# Minibinder replacements against a STAS/SEC14 domain-containing protein

The target is a STAS/SEC14 domain-containing protein from Flavobacteriaceae.

Target sequence: MVSSFSVENKKDHLVIIVEGNYDYWEFLEYPQQILNTCKEHDCDKVLVDLSSVKSEEIALIELFFLGEKIAKILGKKIMLALIWKRESLSDFLVDVATNRSARLKVFDTVKRAEYWLLHQY

Starting binder sequence: QSLLEQMAVLEERKPDFFRILARRRASGKVTDAEYAREVAKAERVFAARAEALRRKARREGLQ

Structure prediction before any mutation:
């Protein structure tokens, strides 16, 4: 069970840290939670850090549905940077989401993610 | 969203997933072994979702 979804408002973007274990059903709700949080903080740029999330295996079909949900809920409205060191998985997720017009990119460091979010005016 | 609509959406999504997976296999981003494992996982997921929807339809149809 993923036990925490912490939010920090850095004015120019939000930072959301997810900790605990991967759970498909909980992760399917995260795109809506991200949108709600962005609306609450009047911010359209968000960094979501998944580097502390533990999982043994994530099926590509699960990422397919997650990528669809990211595109449906966030679309072009929210610029989303993910920190996730699961390269093959993250590449698949991005492929699904961006083919449906999501503004999503995945990074292995916070520094590169923040550069992308803040230097793409 | 009706149960029939949910079943229709499920049937629509299955070909899209397999098309994407096959494309990634062809481009070398997914190995043959990974492809086989992911196909098996996906078939189980689609079957479980279809069965869950059928069970829900039976419960509601018995009202």
């Amino acid at each position: 069970m993923v036990s925490s979804f912490s939010v920090e408002n850095k004015k120019d973007h939000l930072v959301i840290i997810v900790e605990g274990n991967y759970d498909y059903w909980e992760f399917l709700e995260y795109p809506q939670q991200i949108l709600n949080t962005c609306k609450e903080h009047d911010c359209d740029k968000v960094l979501v850090d998944l580097s502390s999330v533990k999982s043994e295996e994530i099926a590509l079909i699960e990422l397919f549905f997650l990528g669809e949900k990211i595109a449906k809920i966030l679309g072009k409205k929210i610029m989303l940077a993910l920190i996730w060191k699961r390269e093959s998985l993250s590449d698949f997720l991005v492929d699904v989401a961006t083919n449906r017009s999501a503004r999503l990119k995945v990074f292995d460091t916070v520094k590169r993610a923040e550069y992308w979010l803040l230097h793409q005016y | 969203q009706s149960l029939l609509e949910q079943m229709a959406v499920l049937e629509e999504r299955k070909p899209d997933f397999f098309r994407i997976l096959a494309r990634r296999r062809a481009s070398g981003k997914v190995t043959d072994a990974e492809y086989a494992r992911e196909v098996a996982k996906a078939e189980r997921v689609f079957a479980a979702r279809a069965e869950a929807l059928r069970r829900k339809a039976r419960r509601e149809g018995l009202q």

All structures and outcomes here are model-based predictions, untested by experiment.

## F17I and E38Y

Q: Can the F17I/E38Y variant out-bind the starting design?

A: No, it is predicted to fall far short. In the starting binder, F17 on helix 1 nestles among the target's hydrophobic L60, I61, F64 and F92, while E38 on helix 2 hydrogen-bonds to the target's L60 backbone. The variant cannot be placed reliably, so its contacts are unknown, and neither replacement can be blamed alone. The starting design remains the running best.

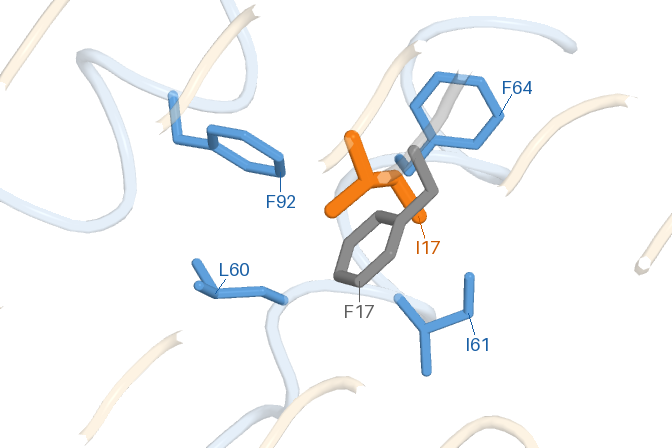
F17I, with the old side chain in gray, the new one in orange, and target residues L60, I61, F64 and F92 in blue. Each close-up shows one of several predicted models, with close polar atoms joined by dashes; the description keeps to bonds found in a majority of the models.

## E38S and K41R

Q: What do E38S and K41R do to the binder's affinity for the target?

A: Nothing meaningful; predicted affinity holds steady. The binder's short S38 loses the backbone hydrogen bond and only grazes target L60. Further along helix 2, position 41 trades a salt bridge with target E57 for one with E62. These contacts may be dispensable, or the changes may offset each other.

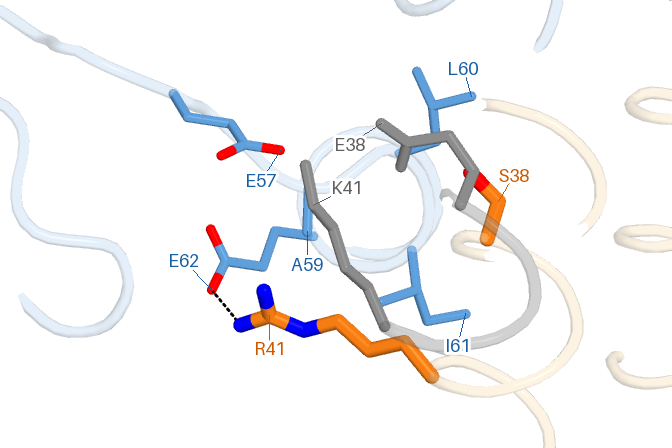
E38S and K41R with target E57, A59, L60, I61 and E62.

## R13K and R49Y

Q: Is this binder improved by R13K and R49Y?

A: It appears not; computed binding stays level. On helix 1, binder K13 preserves arginine's charge and its salt bridge to target E68, and also reaches F65. On helix 2, position 49 leaves target F65 for W25, exchanging one aromatic partner for another.

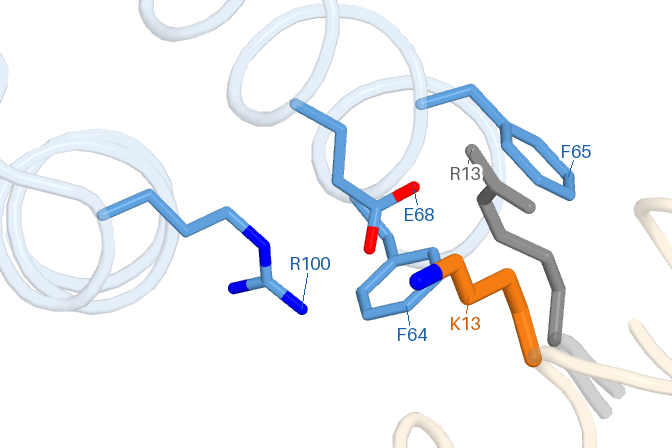
R13K with target F64, F65, E68 and R100.

## I20F and E38W

Q: If the running best acquires I20F and E38W, which way would binding move?

A: Downward, according to the prediction. Binder I20, on helix 1, ordinarily lies against target F64 and F92, and binder E38 against target L60. Both replacements add aromatic bulk, but the variant has no dependable bound arrangement, so contacts cannot explain the decline.

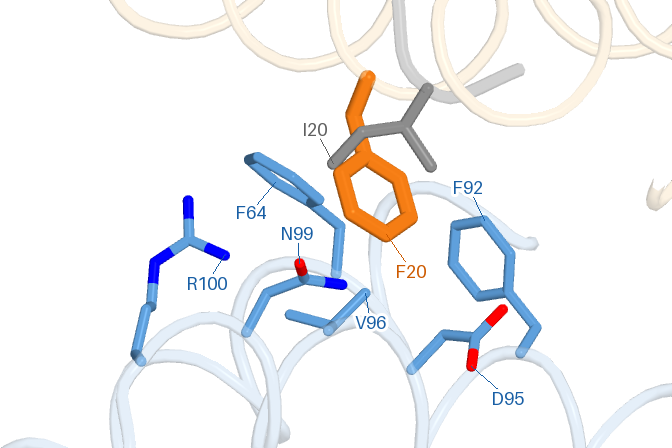
I20F with target residues including F64, F92 and V96.

## I20L and A42G

Q: Do I20L and A42G improve complementarity at the interface?

A: Yes, modelled binding improves, and both replacements enter the running best. Binder L20 meets the same target rings as isoleucine, F64 and F92. On helix 2, G42 lacks the methyl group that rests on target I61 and now only skims it. Leucine's shape or the extra room may ease the fit, though the contacts show no obvious gain.

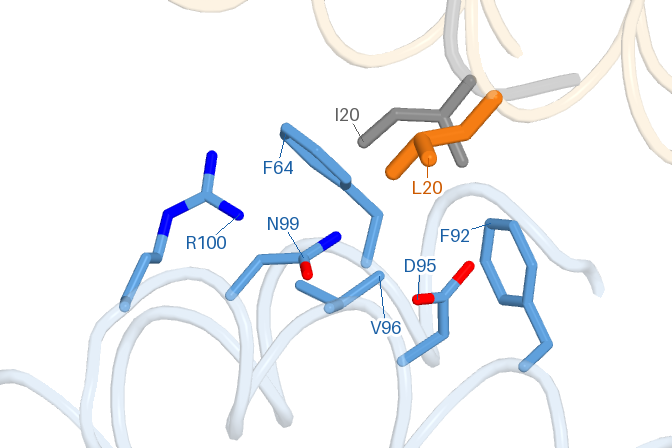
I20L with target residues including F64 and F92.

## R13T and K41R

Q: Can the R13T/K41R variant out-bind the running best?

A: No, it is predicted to tie. Binder T13 still touches target F64, but gives up both arginine's attraction to target E68 and its closeness to the like-charged R100, effects that may cancel. Binder R41 settles more firmly against target A59 and I61, with no net benefit to the design.

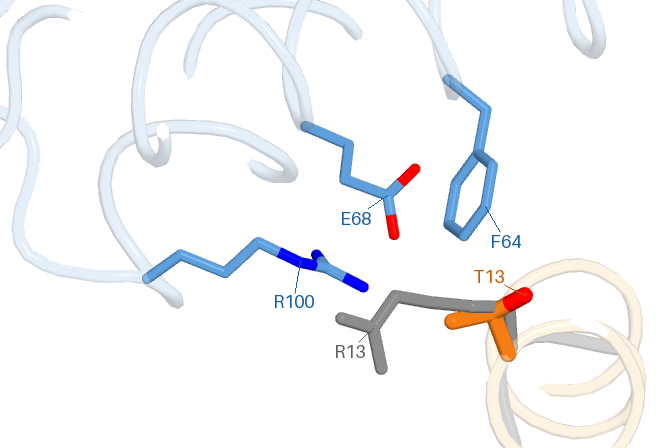
R13T with target F64, E68 and R100.

## K41G and R49K

Q: What do K41G and R49K do to affinity?

A: Nothing meaningful; computed affinity is about the same. Binder K41 only brushes target A59 and I61, so little is lost when glycine makes no lasting contact. Binder K49 stays on target F65 but drops arginine's hydrogen bond to target Y24, suggesting that this bond is optional.

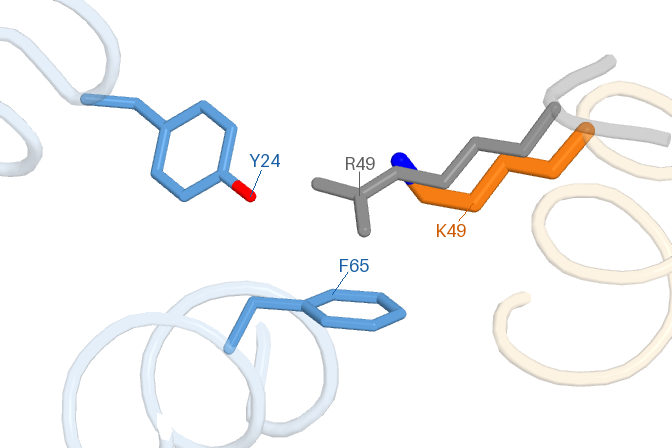
R49K with target Y24 and F65.

## L20K and G42L

Q: Is this binder improved by L20K and G42L?

A: It appears not; predicted binding worsens. Binder K20 forms a salt bridge with target D95 and touches F92 and V96, but leaves F64, while binder L42 presses on target I61. The binder's Q6, V9 and L10 gain contacts as its D16 loses target F64 and R100. Bulk at position 42 may shift the binder's seating, although its effect cannot be separated from the lysine's.

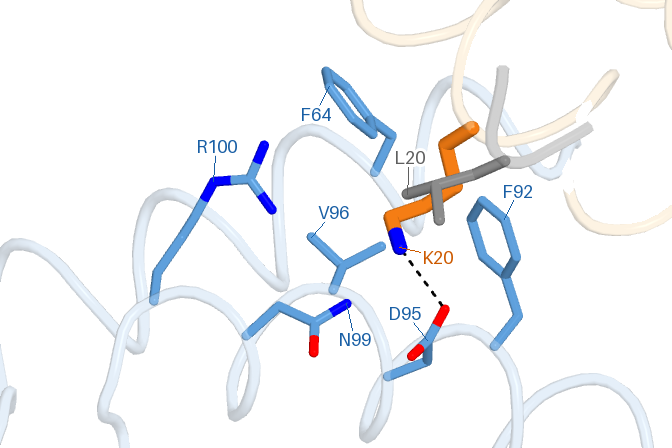
L20K with target residues including F64, F92, D95 and V96.

## R13L

Q: If the running best acquires R13L, which way would binding move?

A: Upward, the model predicts, and L13 is carried forward. Leucine keeps contact with target F64 and E68, shedding both the E68 salt bridge and the positive charge near target R100. Binder F46 also gains contact with target F64. Since the threonine design removes that charge without a gain, leucine's hydrophobic fit probably matters too.

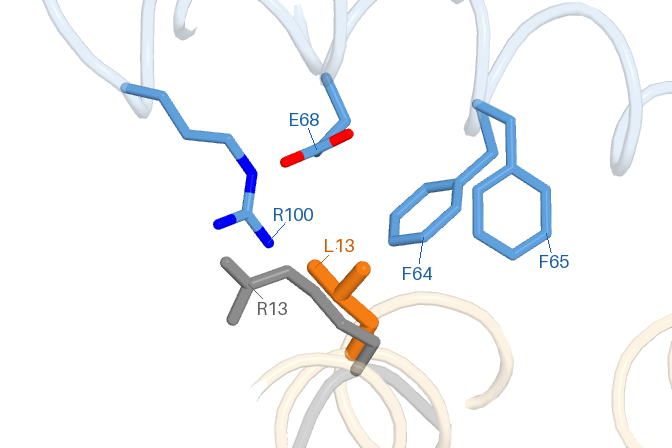
R13L with target F64, F65, E68 and R100.

## V45F and F46Y

Q: Do V45F and F46Y improve complementarity with the target?

A: No, modelled binding worsens. On helix 2, the larger F45 adds target Y24 to its partners I61 and F65. However, binder positions 46 and 20 both lose target F64. New salt bridges elsewhere do not rescue the design, which suggests that packing around F64 is worth more.

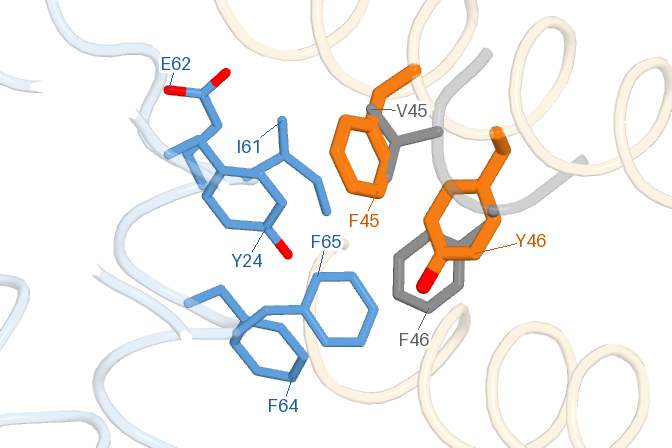
V45F and F46Y with target Y24, I61, E62, F64 and F65.

## E38W

Q: Can the E38W variant out-bind the running best?

A: No, it is expected to fall short. Tryptophan spreads over target E57, A59 and L60 and removes a negative charge near E57, but forfeits the hydrogen bond to the L60 backbone. Binder V45 also loses target F65. The serine design lacks that bond too and ties, so tryptophan's bulk is the likelier problem.

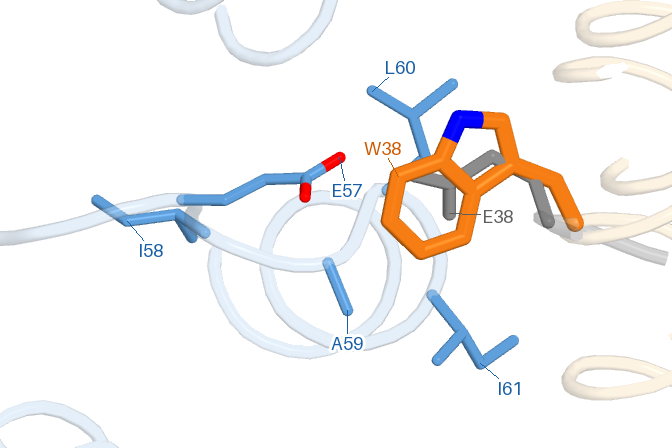
E38W with target E57, I58, A59, L60 and I61.

## L20R and V45A

Q: What do L20R and V45A do to affinity?

A: They raise predicted affinity, and both join the running best. Binder R20 retains target F64 and F92, extends to V96 and N99, and forms a salt bridge with D95. Arginine seems suited to this spot, with a long stem for the rings and a charged tip for the acid. The smaller binder A45 keeps target I61 but releases F65. Either replacement, or both, may supply the gain.

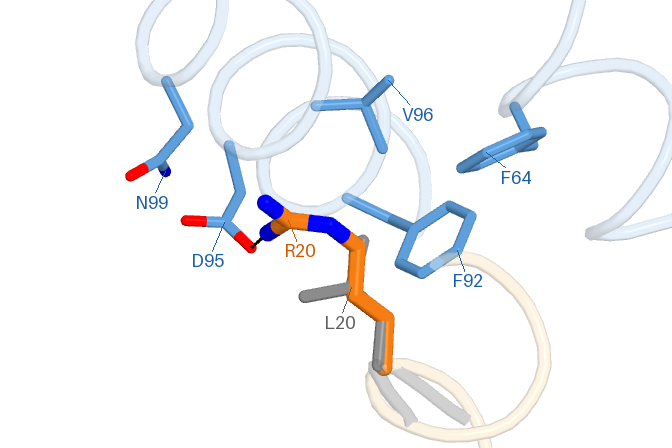
L20R with target F64, F92, D95, V96 and N99.

## L13Y

Q: Is this binder improved by L13Y?

A: It appears not; computed binding weakens. Tyrosine keeps leucine's partners and adds a hydrogen bond to target E68. Yet binder R20 loses target V96 and approaches the like-charged R100, while binder F46 loses target F64. The large ring seems to unsettle the surrounding packing.

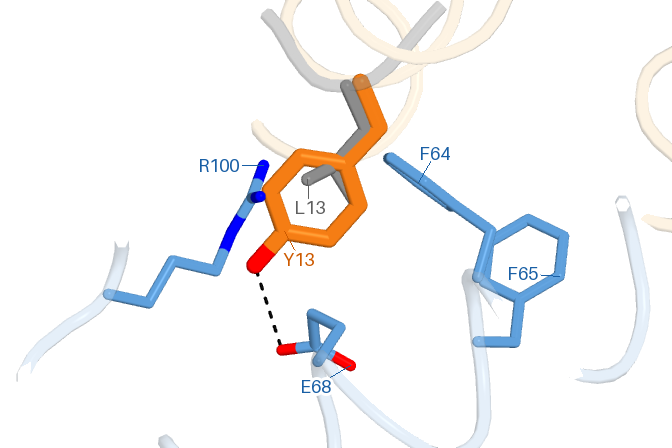
L13Y with target F64, F65, E68 and R100.

## R20L and R24W

Q: Supposing the running best acquires R20L and R24W, where would binding go?

A: Probably nowhere; the prediction stays flat. Binder L20 touches only target F92. One turn along helix 1, R24 gives up a salt bridge to target D91 and a hydrogen bond to the S88 backbone, and the binder's loop residue K29 loses D91 too. The new W24 may compensate by covering target S88, D91 and F92 and hydrogen-bonding to D95.

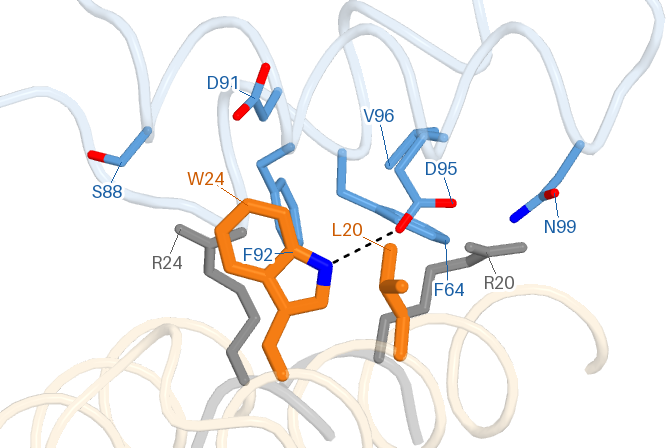
R20L and R24W with target residues including S88, D91, F92 and D95.

## R20L and R24Y

Q: Do R20L and R24Y improve complementarity at the interface?

A: No, modelled binding is essentially unchanged. Binder L20 again holds only target F92. The binder's Y24 rests on target F92 and D95, hydrogen-bonding to D95 and to the backbone of D91 and F92. Once more, an aromatic hydrogen-bond donor appears to make up for the lost salt bridges.

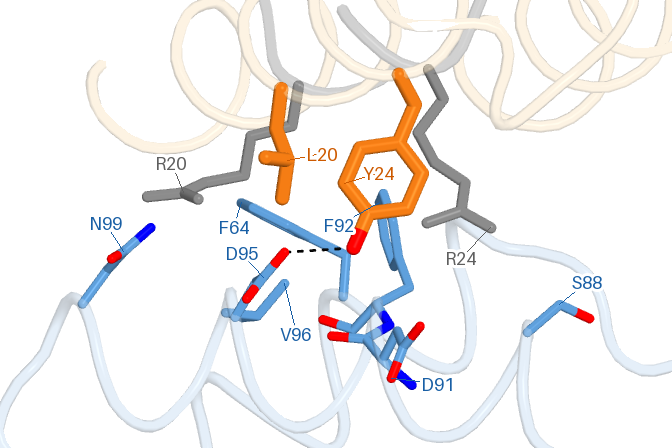
R20L and R24Y with target residues including D91, F92 and D95.

## K41R

Q: Can the K41R variant out-bind the running best?

A: No, the two tie in predicted binding. Arginine exchanges lysine's glancing contacts with target A59 and I61 for a salt bridge to E57. Such a pair at the interface edge may gain little, because water already accommodates both charges.

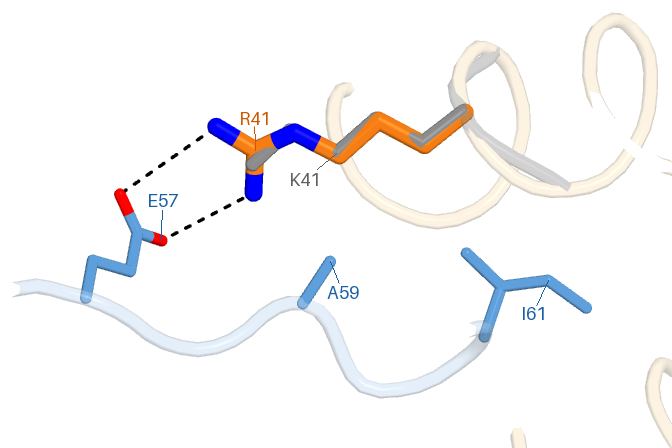
K41R with target E57, A59 and I61.

## L13I and F17L

Q: What do L13I and F17L do to affinity?

A: They lower computed affinity sharply. Binder L17 keeps target I61 and F64 but no longer spans to L60 and F92. Binder I13 exchanges target E68 for F65, and binder F46 loses target F64. Removing the central aromatic ring is a plausible cause, though isoleucine's different branching may contribute.

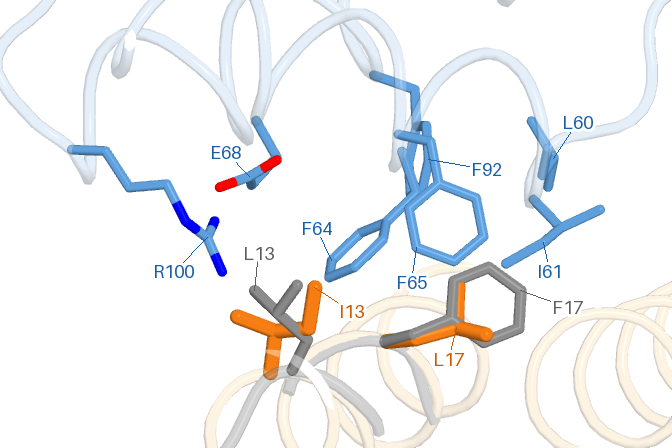
L13I and F17L with target residues including L60, I61, F64, F65 and F92.

## R20D

Q: Is this binder improved by R20D?

A: It appears not; predicted binding worsens. Aspartate keeps target F92 and pairs with R100, but loses F64, V96, N99 and the D95 salt bridge. Binder F46 also slips off target F64. A short acid apparently cannot substitute for arginine's reach, even with a salt bridge of its own.

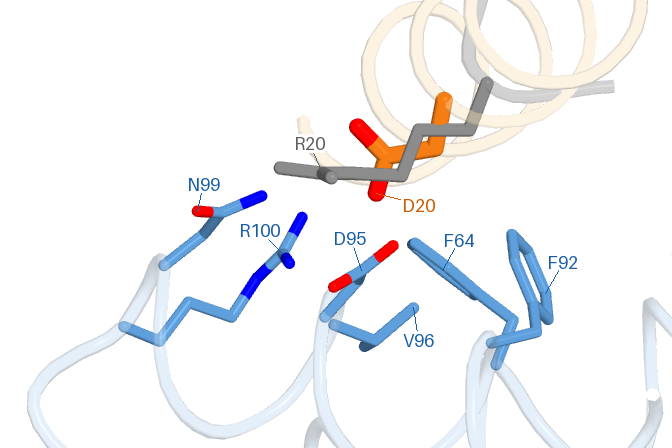
R20D with target F64, F92, D95, V96, N99 and R100.

## R13L, I20R, A42G and V45A together

The best design overall carries these four replacements, with position 20 passing through leucine on the way. It is predicted to bind far better than the starting design, and its interface is modelled with confidence.

Final binder sequence: QSLLEQMAVLEELKPDFFRRLARRRASGKVTDAEYAREVAKGERAFAARAEALRRKARREGLQ

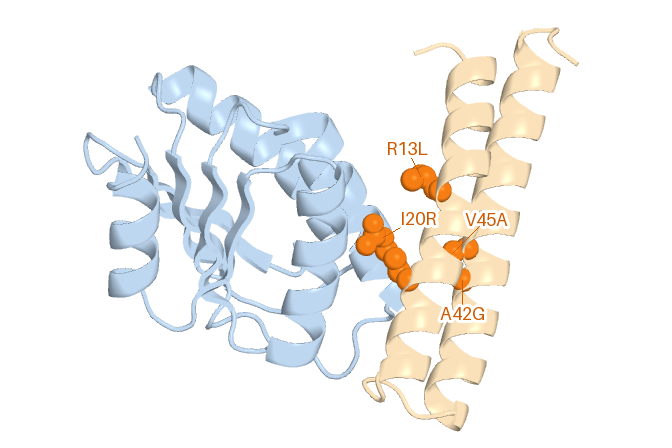
The whole final complex, with the target in pale blue, the binder in pale orange, and side chains that differ from the start as orange spheres.

## What this target wants from a binder

The predictions favor hydrophobic cover for the target's L60, I61, F64, F65 and F92, supplied chiefly by binder F17 and F46, with leucine preferred over arginine or tyrosine at 13. Several poorer designs lose a contact with target F64, so packing around that ring looks worth protecting.

Beside this patch, they favor a long, positive side chain at binder position 20 that reaches target D95 while staying on F64, as arginine does. Binder R24 and K29 pair with target D91, and binder D16 with target R100. Tryptophan or tyrosine at 24, combined with leucine at 20, does about as well.

On helix 2, the favored designs have small residues at 42 and 45, although neither position is varied alone, while 41 and 49 tolerate change. The clearest things to avoid are tyrosine at 13, aspartate at 20 and tryptophan at 38. Paired replacements also caution against giving up F17 or adding bulk at 42, 45 and 46.